# Nanobody substitutions against ribonuclease P protein component 4

The target was ribonuclease P protein component 4 from Candidatus Lokiarchaeota archaeon.

Target sequence: MTRGKKRIWKNIKDRASNQIDSYFDEIDKIYQKDMNLANRYLAICRNIGMRCKVRIPRNKKILICNNCKKLLIPGKTARVRVRHNKRTHVTITCLNCKNFKRYYVEKKQGSK

Starting nanobody, numbered sequentially along the chain: EVQLVESGGGLVQAGGSLRLSCVASGITILSHVLAWYRQPPGNERDWVATIFRYHAIYADSVKGRFTVSRDNAKNTLYLQMNSLEPEDTATYYCWDWQNPIWGQGTLVTVSS

The two are predicted to dock like this:
């Protein structure tokens, strides 16, 4: 790969990451007032990531339902519950499609 | 490492007020979706309120009595509880949607 081609791809990916960040800032501003617009912005972010081969950061990706790809909003479009089965975990349920995901709360090292 | 520490709980008479604090480290609370939950004795953990960058939403049972706010300089989330009722007795937890972790909780007891 030539040096110039590598530089062009870096610039495309940096711009895509900045666009995704900007859209998430806009999503944050419009959550309550226009859910449809928020979901459209989310779809745009997903398309930018696919087109430019940029992963949406994990701290933003957790706000996206794995099944229906709609925005997860605690207390509005998502329900969060603490479960204690074998291990303490958090269950996040999408209220749009009823899909759920589990996050296990691991203790730090030092508990023997 | 992300850490949430709740405080400010205690014993209060019905009709009284308390302000709970949740001090965060490892994150900047302004850029996170944060929530308050409560667990009444012997019951499941229930959603109380969620705060976004610009807005907050509340469960119907606390609307008009509870207010969520932030102090960005202290990286602290607050829950102001007014007109407390015995049914508000619970351990109160703060929760970070973008790092799905819980604090240790702070106990609020409302006596008649």
């Amino acid at each position: 790969m030539t040096r110039g081609k590598k530089r062009i791809w870096k610039n495309i990916k940096d711009r895509a990451s900045n666009q995704i960040d900007s859209y998430f800032d806009e999503i944050d501003k419009i959550y309550q007032k226009d859910m449809n617009l928020a979901n459209r912005y989310l779809a745009i972010c997903r398309n930018i990531g696919m087109r430019c081969k940029v992963r949406i950061p994990r701290n933003k990706k957790i706000l996206i339902c794995n099944n229906c790809k709609k925005l997860l909003i605690p207390g509005k479009t998502a329900r969060v519950r603490v479960r204690h089965n074998k291990r303490t975990h958090v269950t996040i349920t999408c209220l749009n499609c009823k899909n759920f995901k589990r996050y296990y709360v691991e203790k730090k090292q030092g508990s023997k | 490492e992300v850490q949430l520490v709740e405080s400010g709980g205690g014993l209060v008479q019905a009709g009284g007020s308390l302000r709970l604090s949740c001090v965060a480290s490892g994150i900047t609370i302004l850029s996170h979706v944060l929530a308050w939950y409560r667990q009444p004795p012997g019951n499941e953990r229930d959603w109380v309120a969620t705060i976004f960058r610009y807005h907050a939403i509340y469960a119907d049972s606390v609307k008009g009595r509870f207010t969520v706010s932030r102090d960005n300089a202290k990286n602290t989330l607050y829950l102001q509880m007014n007109s407390l009722e015995p049914e508000d007795t619970a351990t109160y937890y703060c929760w970070d949607w973008q790092n799905p972790i819980w604090g240790q909780g702070t106990l609020v007891t409302v006596s008649s």

Every structure and binding outcome here was computed, and none was measured.

## Arg53 to Ser

The first mutant replaced Arg53 in the nanobody's CDR2 with serine. The starting design had no reliable pose, so the arginine had no assignable partners. The model expected binding to fall. The mutant could not be placed reliably either, leaving no contacts to explain why.

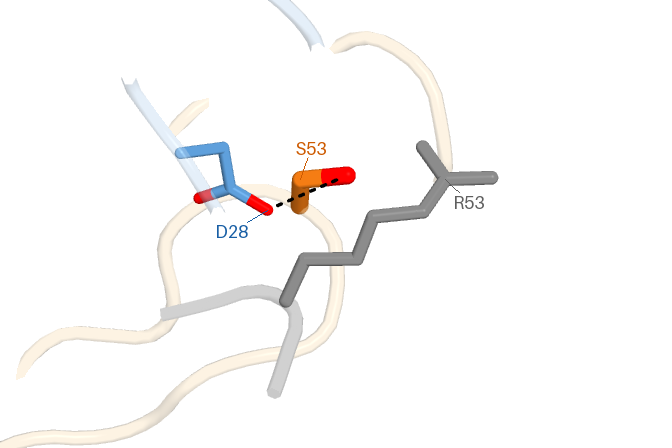
Arg53 to Ser with target Asp28, showing the old side chain in gray, the new one in orange and target residues in blue. In every panel, a dashed line is a polar contact in that particular model; the text follows the consensus of the predictions, so the two can differ.

## His55 to Ser

His55, also in CDR2 and without known partners, became serine. The change was predicted to help binding greatly, and this mutant became the best design so far. A well-defined pose emerged, with Ser55 hydrogen-bonding to target Asp28 and Tyr31 and its backbone also engaging Asp28. A small hydroxyl side chain probably let the loop approach this helix closely.

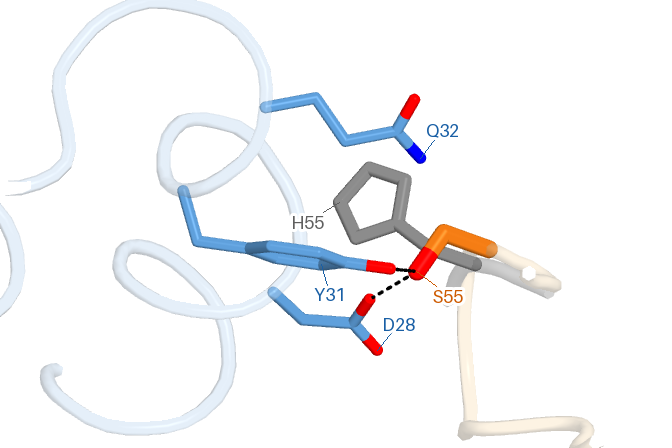
His55 to Ser with target Asp28, Tyr31 and Gln32, the old binder laid onto the new pose.

## Thr50 to Asp

Thr50 in CDR2, which rested against target Pro74, became aspartate. The predicted result was much weaker binding, and the pose became uncertain. A carboxylate beside a proline ring may have shed water without finding a compensating partner.

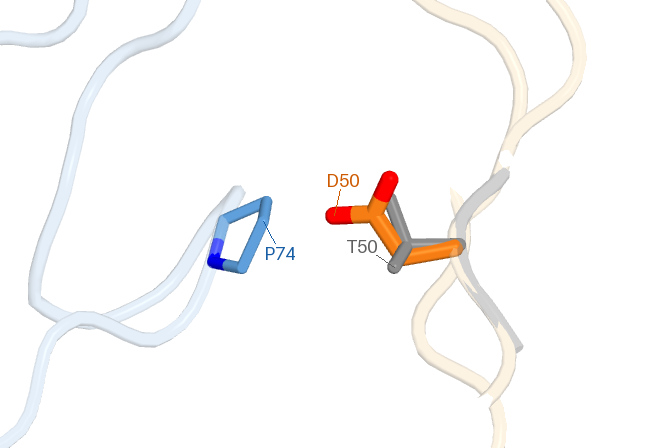
Thr50 to Asp with target Pro74, the mutant laid onto the earlier pose.

## Ile57 to Trp

Ile57 in CDR2 lay against target Lys76. With tryptophan there, the model expected binding to fall sharply. No dependable pose remained, perhaps because the indole needed more room than the site offered.

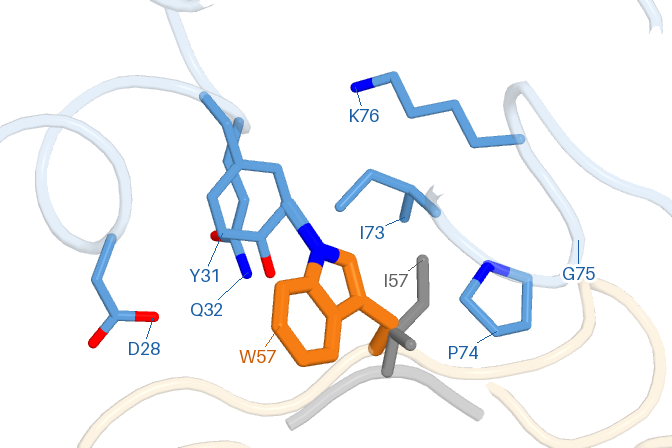
Ile57 to Trp with target Tyr31, Lys76 and nearby residues.

## Tyr54 to Trp

Tyr54 in CDR2 contacted target Asp25, Asp28 and Lys29, with a backbone hydrogen bond to Asp28. Changing it to tryptophan hurt predicted binding badly, and the complex lost its defined arrangement. The larger ring, lacking a hydroxyl, may have suited this charged surface poorly.

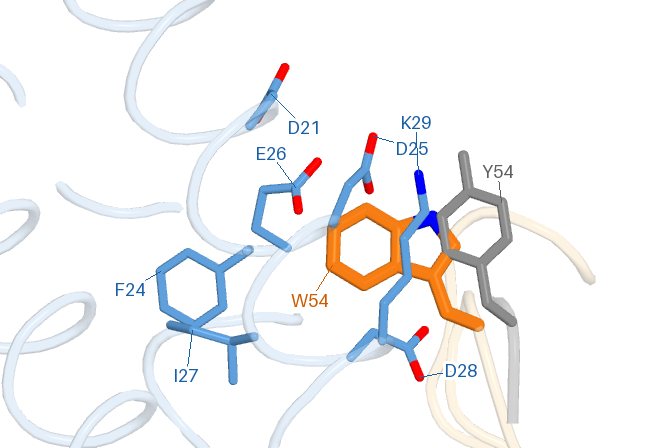
Tyr54 to Trp with target Asp25, Asp28, Lys29 and neighbors, the mutant laid onto the earlier pose.

## Phe52 to Leu

Phe52 in CDR2, nestled against target Tyr31, Leu63 and Ile73, became leucine. The prediction was essentially unchanged binding, so phenylalanine stayed. Leu52 touched target Asp28 and Leu63, while binder Arg53 gained a salt bridge to target Asp25 and binder Arg45 reached target His84. These gains may have offset the missing ring.

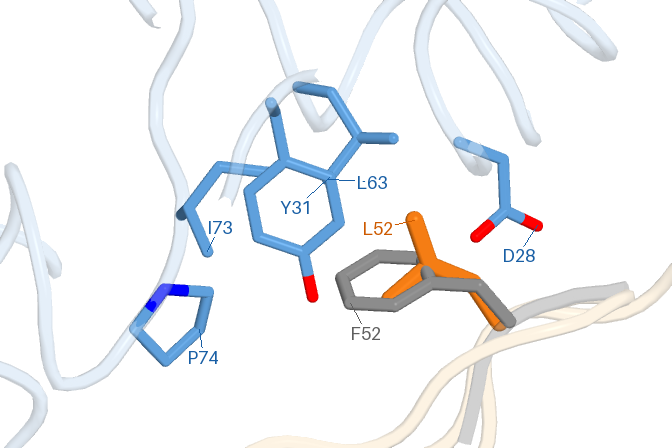
Phe52 to Leu with target Asp28, Tyr31, Leu63, Ile73 and Pro74.

## Trp95 to Met

Trp95 in CDR3 covered target Val90 and Val105. For methionine, the model expected binding to hold, and the substitution was not kept. Met95 met target Val80 instead, suggesting that this valine-rich surface accepted more than one hydrophobic shape.

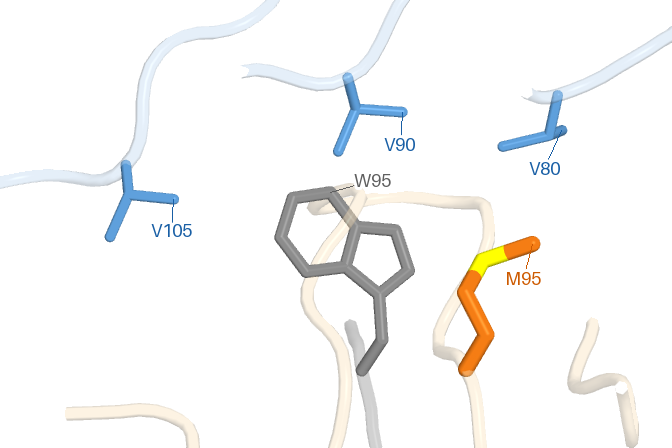
Trp95 to Met with target Val80, Val90 and Val105.

## Ser31 to Asn

Ser31 in CDR1 hydrogen-bonded through its backbone to target Asn59. Asparagine was neutral for predicted binding and was set aside. The same bond persisted, presumably because it did not involve the side chain.

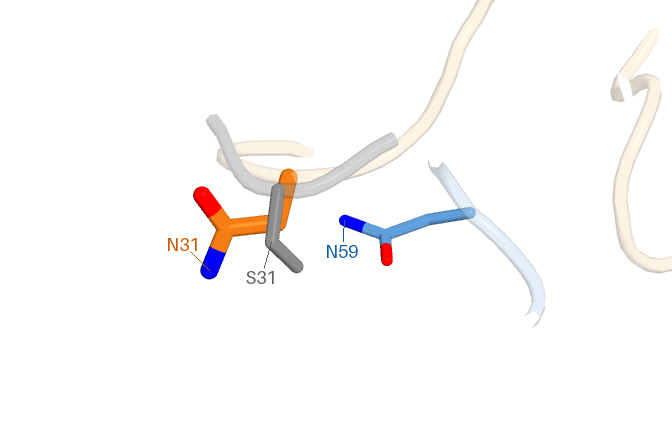
Ser31 to Asn with target Asn59.

## Ile101 to Leu

Ile101 in CDR3, which only grazed target Glu106, became leucine. Predicted binding hardly moved, and isoleucine remained. Leu101 merely brushed target Val105, so this position seemed peripheral.

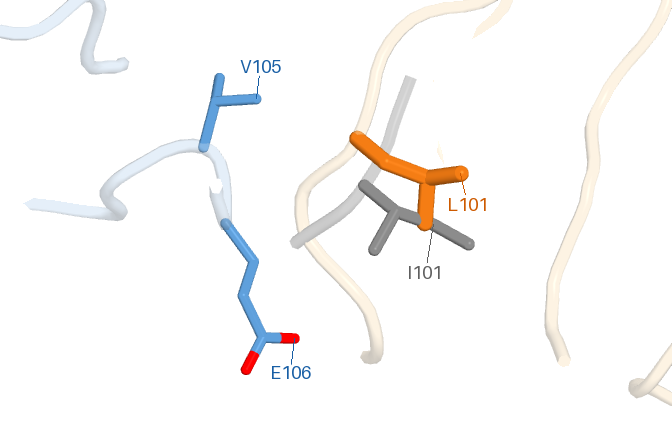
Ile101 to Leu with target Val105 and Glu106.

## Gln98 to Thr

Gln98 in CDR3 leaned on target Asn59. With threonine, the model expected similar binding, and glutamine was retained. The Thr98 backbone hydrogen-bonded to target Arg58, and binder Arg53 paired with target Asp25, apparently an even exchange.

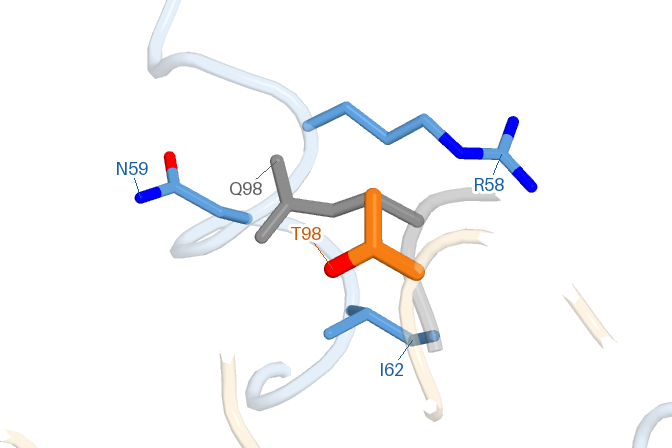
Gln98 to Thr with target Arg58, Asn59 and Ile62.

## Pro100 to Ile

Pro100 in CDR3, which touched target Tyr103, became isoleucine. The change was predicted to help binding and joined Ser55 in the best design so far. Ile100 kept that contact and added target Val90. Binder Trp97 also gained a hydrogen bond to the backbone of target Ile62, and binder Ile57 met target Tyr31. Isoleucine probably covered the hydrophobic strands better, and removing proline may have let the loop adjust.

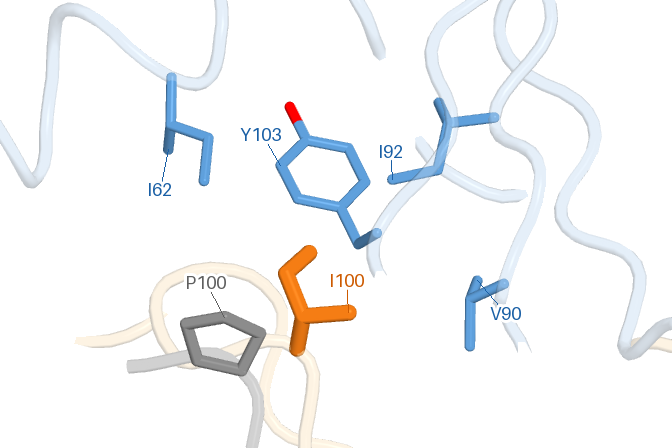
Pro100 to Ile with target Ile62, Val90, Ile92 and Tyr103.

## Val33 to Arg

Val33 in CDR1, seated against target Leu63 and Pro74, became arginine. The prediction was a large loss of binding. Arg33 formed a salt bridge with target Asp28, but binder Ser55 lost a hydrogen bond to that aspartate, and neither position 33 nor binder Thr50 still lay against target Pro74. The long side chain seemed to disrupt more than its charge repaid.

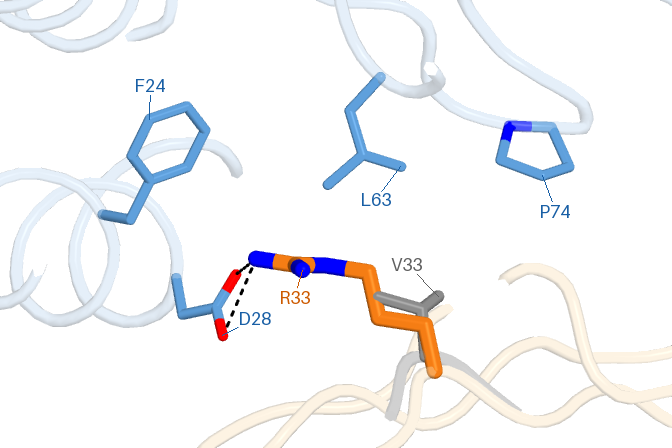
Val33 to Arg with target Phe24, Asp28, Leu63 and Pro74.

## Ser55 to Glu

Ser55, hydrogen-bonded to target Asp28 and Tyr31, became glutamate. The model expected binding to fall. Glu55 only skimmed target Tyr31 and Gln32, and binder Arg53 lost its backbone bond to target Asp28. Like histidine, glutamate was probably too large, and its charge was an unlikely match for aspartate.

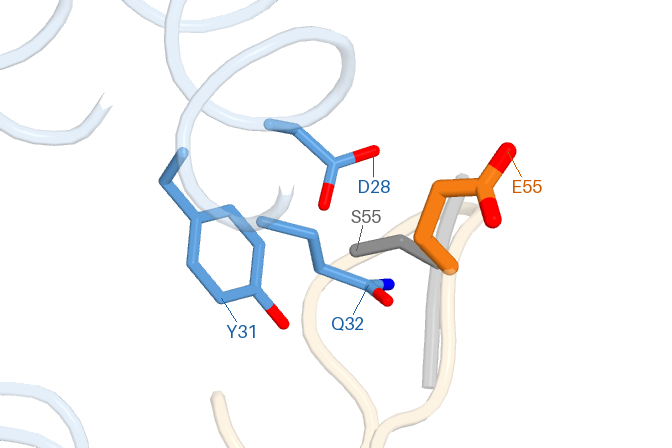
Ser55 to Glu with target Asp28, Tyr31 and Gln32.

## Val33 to Trp

Val33, still against target Leu63 and Pro74, next became tryptophan. This hurt predicted binding. Trp33 kept only the leucine contact, and binder Trp97 and Gln98 lost hydrogen bonds to the target backbone. Taken with the arginine mutant, this suggested limited space.

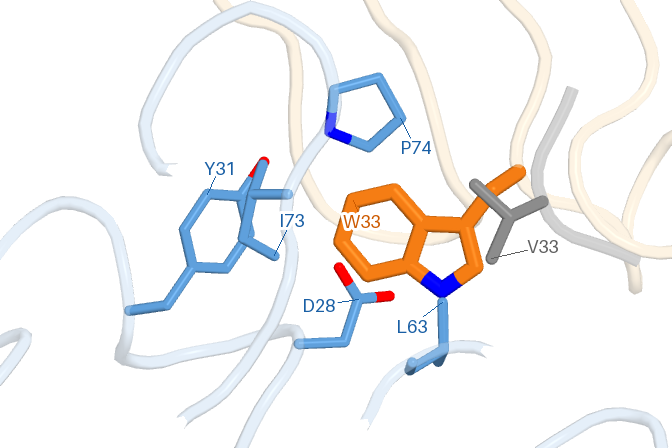
Val33 to Trp with target Leu63, Pro74 and nearby residues.

## Thr50 to Ile

Thr50, which now both touched target Pro74 and hydrogen-bonded to its backbone, became isoleucine. Binding was predicted to be far weaker, with no trustworthy pose. Isoleucine kept threonine's branching but was larger and lacked the hydroxyl, which probably mattered.

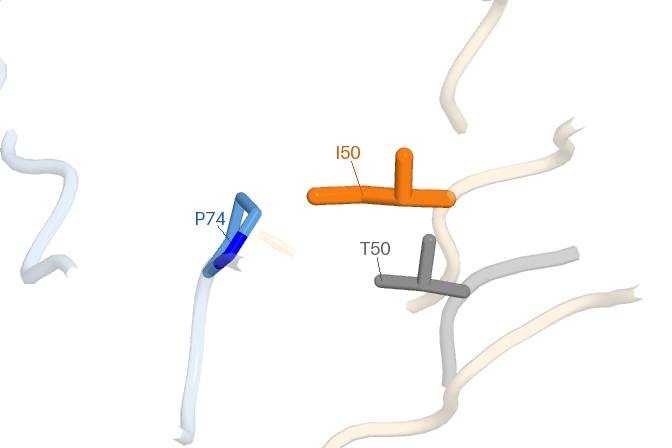
Thr50 to Ile with target Pro74.

## Phe52 to Ile

Phe52 now contacted target Asp28, Tyr31 and Ile73. For isoleucine, the model expected binding to drop. Ile52 reached only target Ile73, and binder Arg53 lost its backbone bond to target Asp28. Since leucine had been tolerated, albeit before Ile100 arrived, shape probably mattered more than aromaticity.

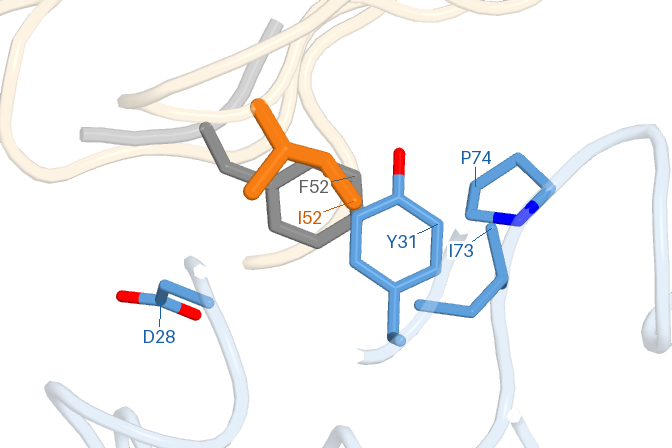
Phe52 to Ile with target Asp28, Tyr31, Ile73 and Pro74.

## Thr50 to Trp

Thr50, with its hydrogen bond to target Pro74, next became tryptophan. The change severely hurt predicted binding. Trp50 touched target Leu63 and Pro74, but the pose shifted and binder Val33, Trp47 and Phe52 lost contacts. All three replacements pointed to a need for a small, neutral hydrogen-bond donor.

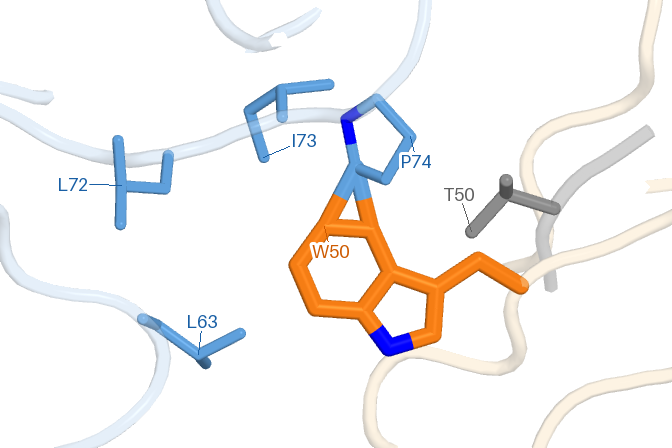
Thr50 to Trp with target Leu63, Leu72, Ile73 and Pro74.

## Trp97 to Gln

Trp97 in CDR3 contacted target Ile62, Leu63, Leu72, Pro74, Val80 and Ile92, and hydrogen-bonded to the Ile62 backbone. With glutamine, the prediction was stronger binding, and the substitution was kept. Gln97 touched only target Leu63 and Pro74, so its own contacts did not explain the gain. However, binder Phe52 reached target Ile27, while binder Arg53 gained target Phe24 and a salt bridge to Asp21. Removing the indole may have let CDR2 settle against the helix.

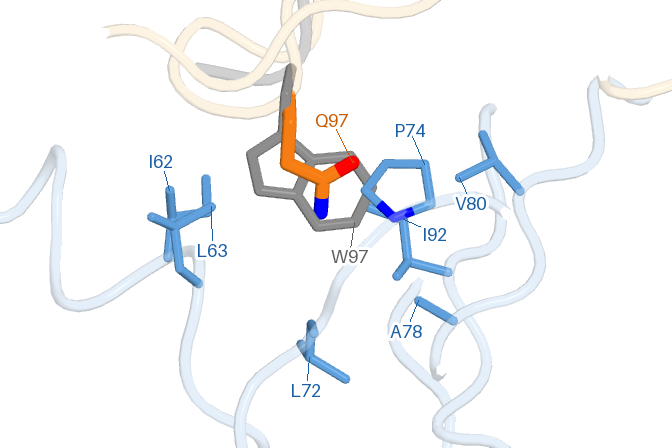
Trp97 to Gln with target Ile62, Leu63, Pro74, Val80 and nearby residues.

## The final design and what the target favors

The best design overall carried His55 to Ser, Pro100 to Ile and Trp97 to Gln. It had a well-defined modelled interface and far better predicted binding than the start.

Final sequence: EVQLVESGGGLVQAGGSLRLSCVASGITILSHVLAWYRQPPGNERDWVATIFRYSAIYADSVKGRFTVSRDNAKNTLYLQMNSLEPEDTATYYCWDQQNIIWGQGTLVTVSS

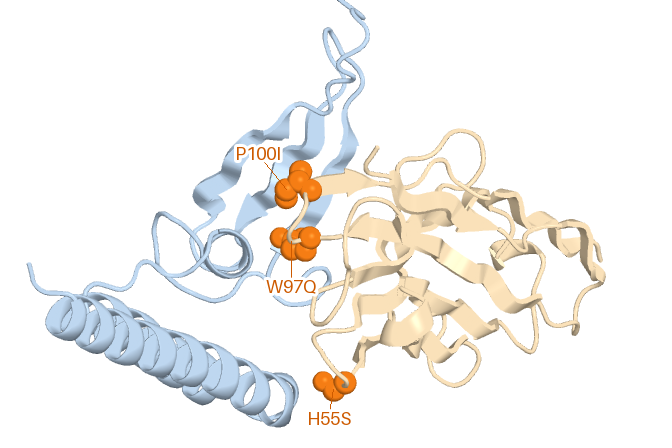
The final complex, with the target pale blue, the binder pale orange and side chains differing from the start as orange spheres.

The predictions favored CDR2 lying close against the target helix from Asp21 to Gln32. That meant a small hydroxyl at binder position 55 for target Asp28, Arg53 for target Asp21 and Asp25, and phenylalanine, or possibly leucine, at 52. Binder Tyr54 and Ile57 were preferred over tryptophan. Around target Leu63 and Pro74, the model favored compact Val33, hydrogen-bonding Thr50 and glutamine over tryptophan at 97.

Hydrophobic binder residues at 95 and 100 suited the target's strands around Val80, Val90 and Tyr103. Framework residues also contributed contacts, including binder Glu44 with target Arg81 and Arg83, but went untested. Binder positions 31, 98 and 101 tolerated the modest changes tried.

The predictions argued against extra bulk at binder positions 33, 50, 54, 55 and 57, acidic side chains at 50 and 55, and isoleucine at 52. A close overall fit seemed to count for more than any one residue's reach.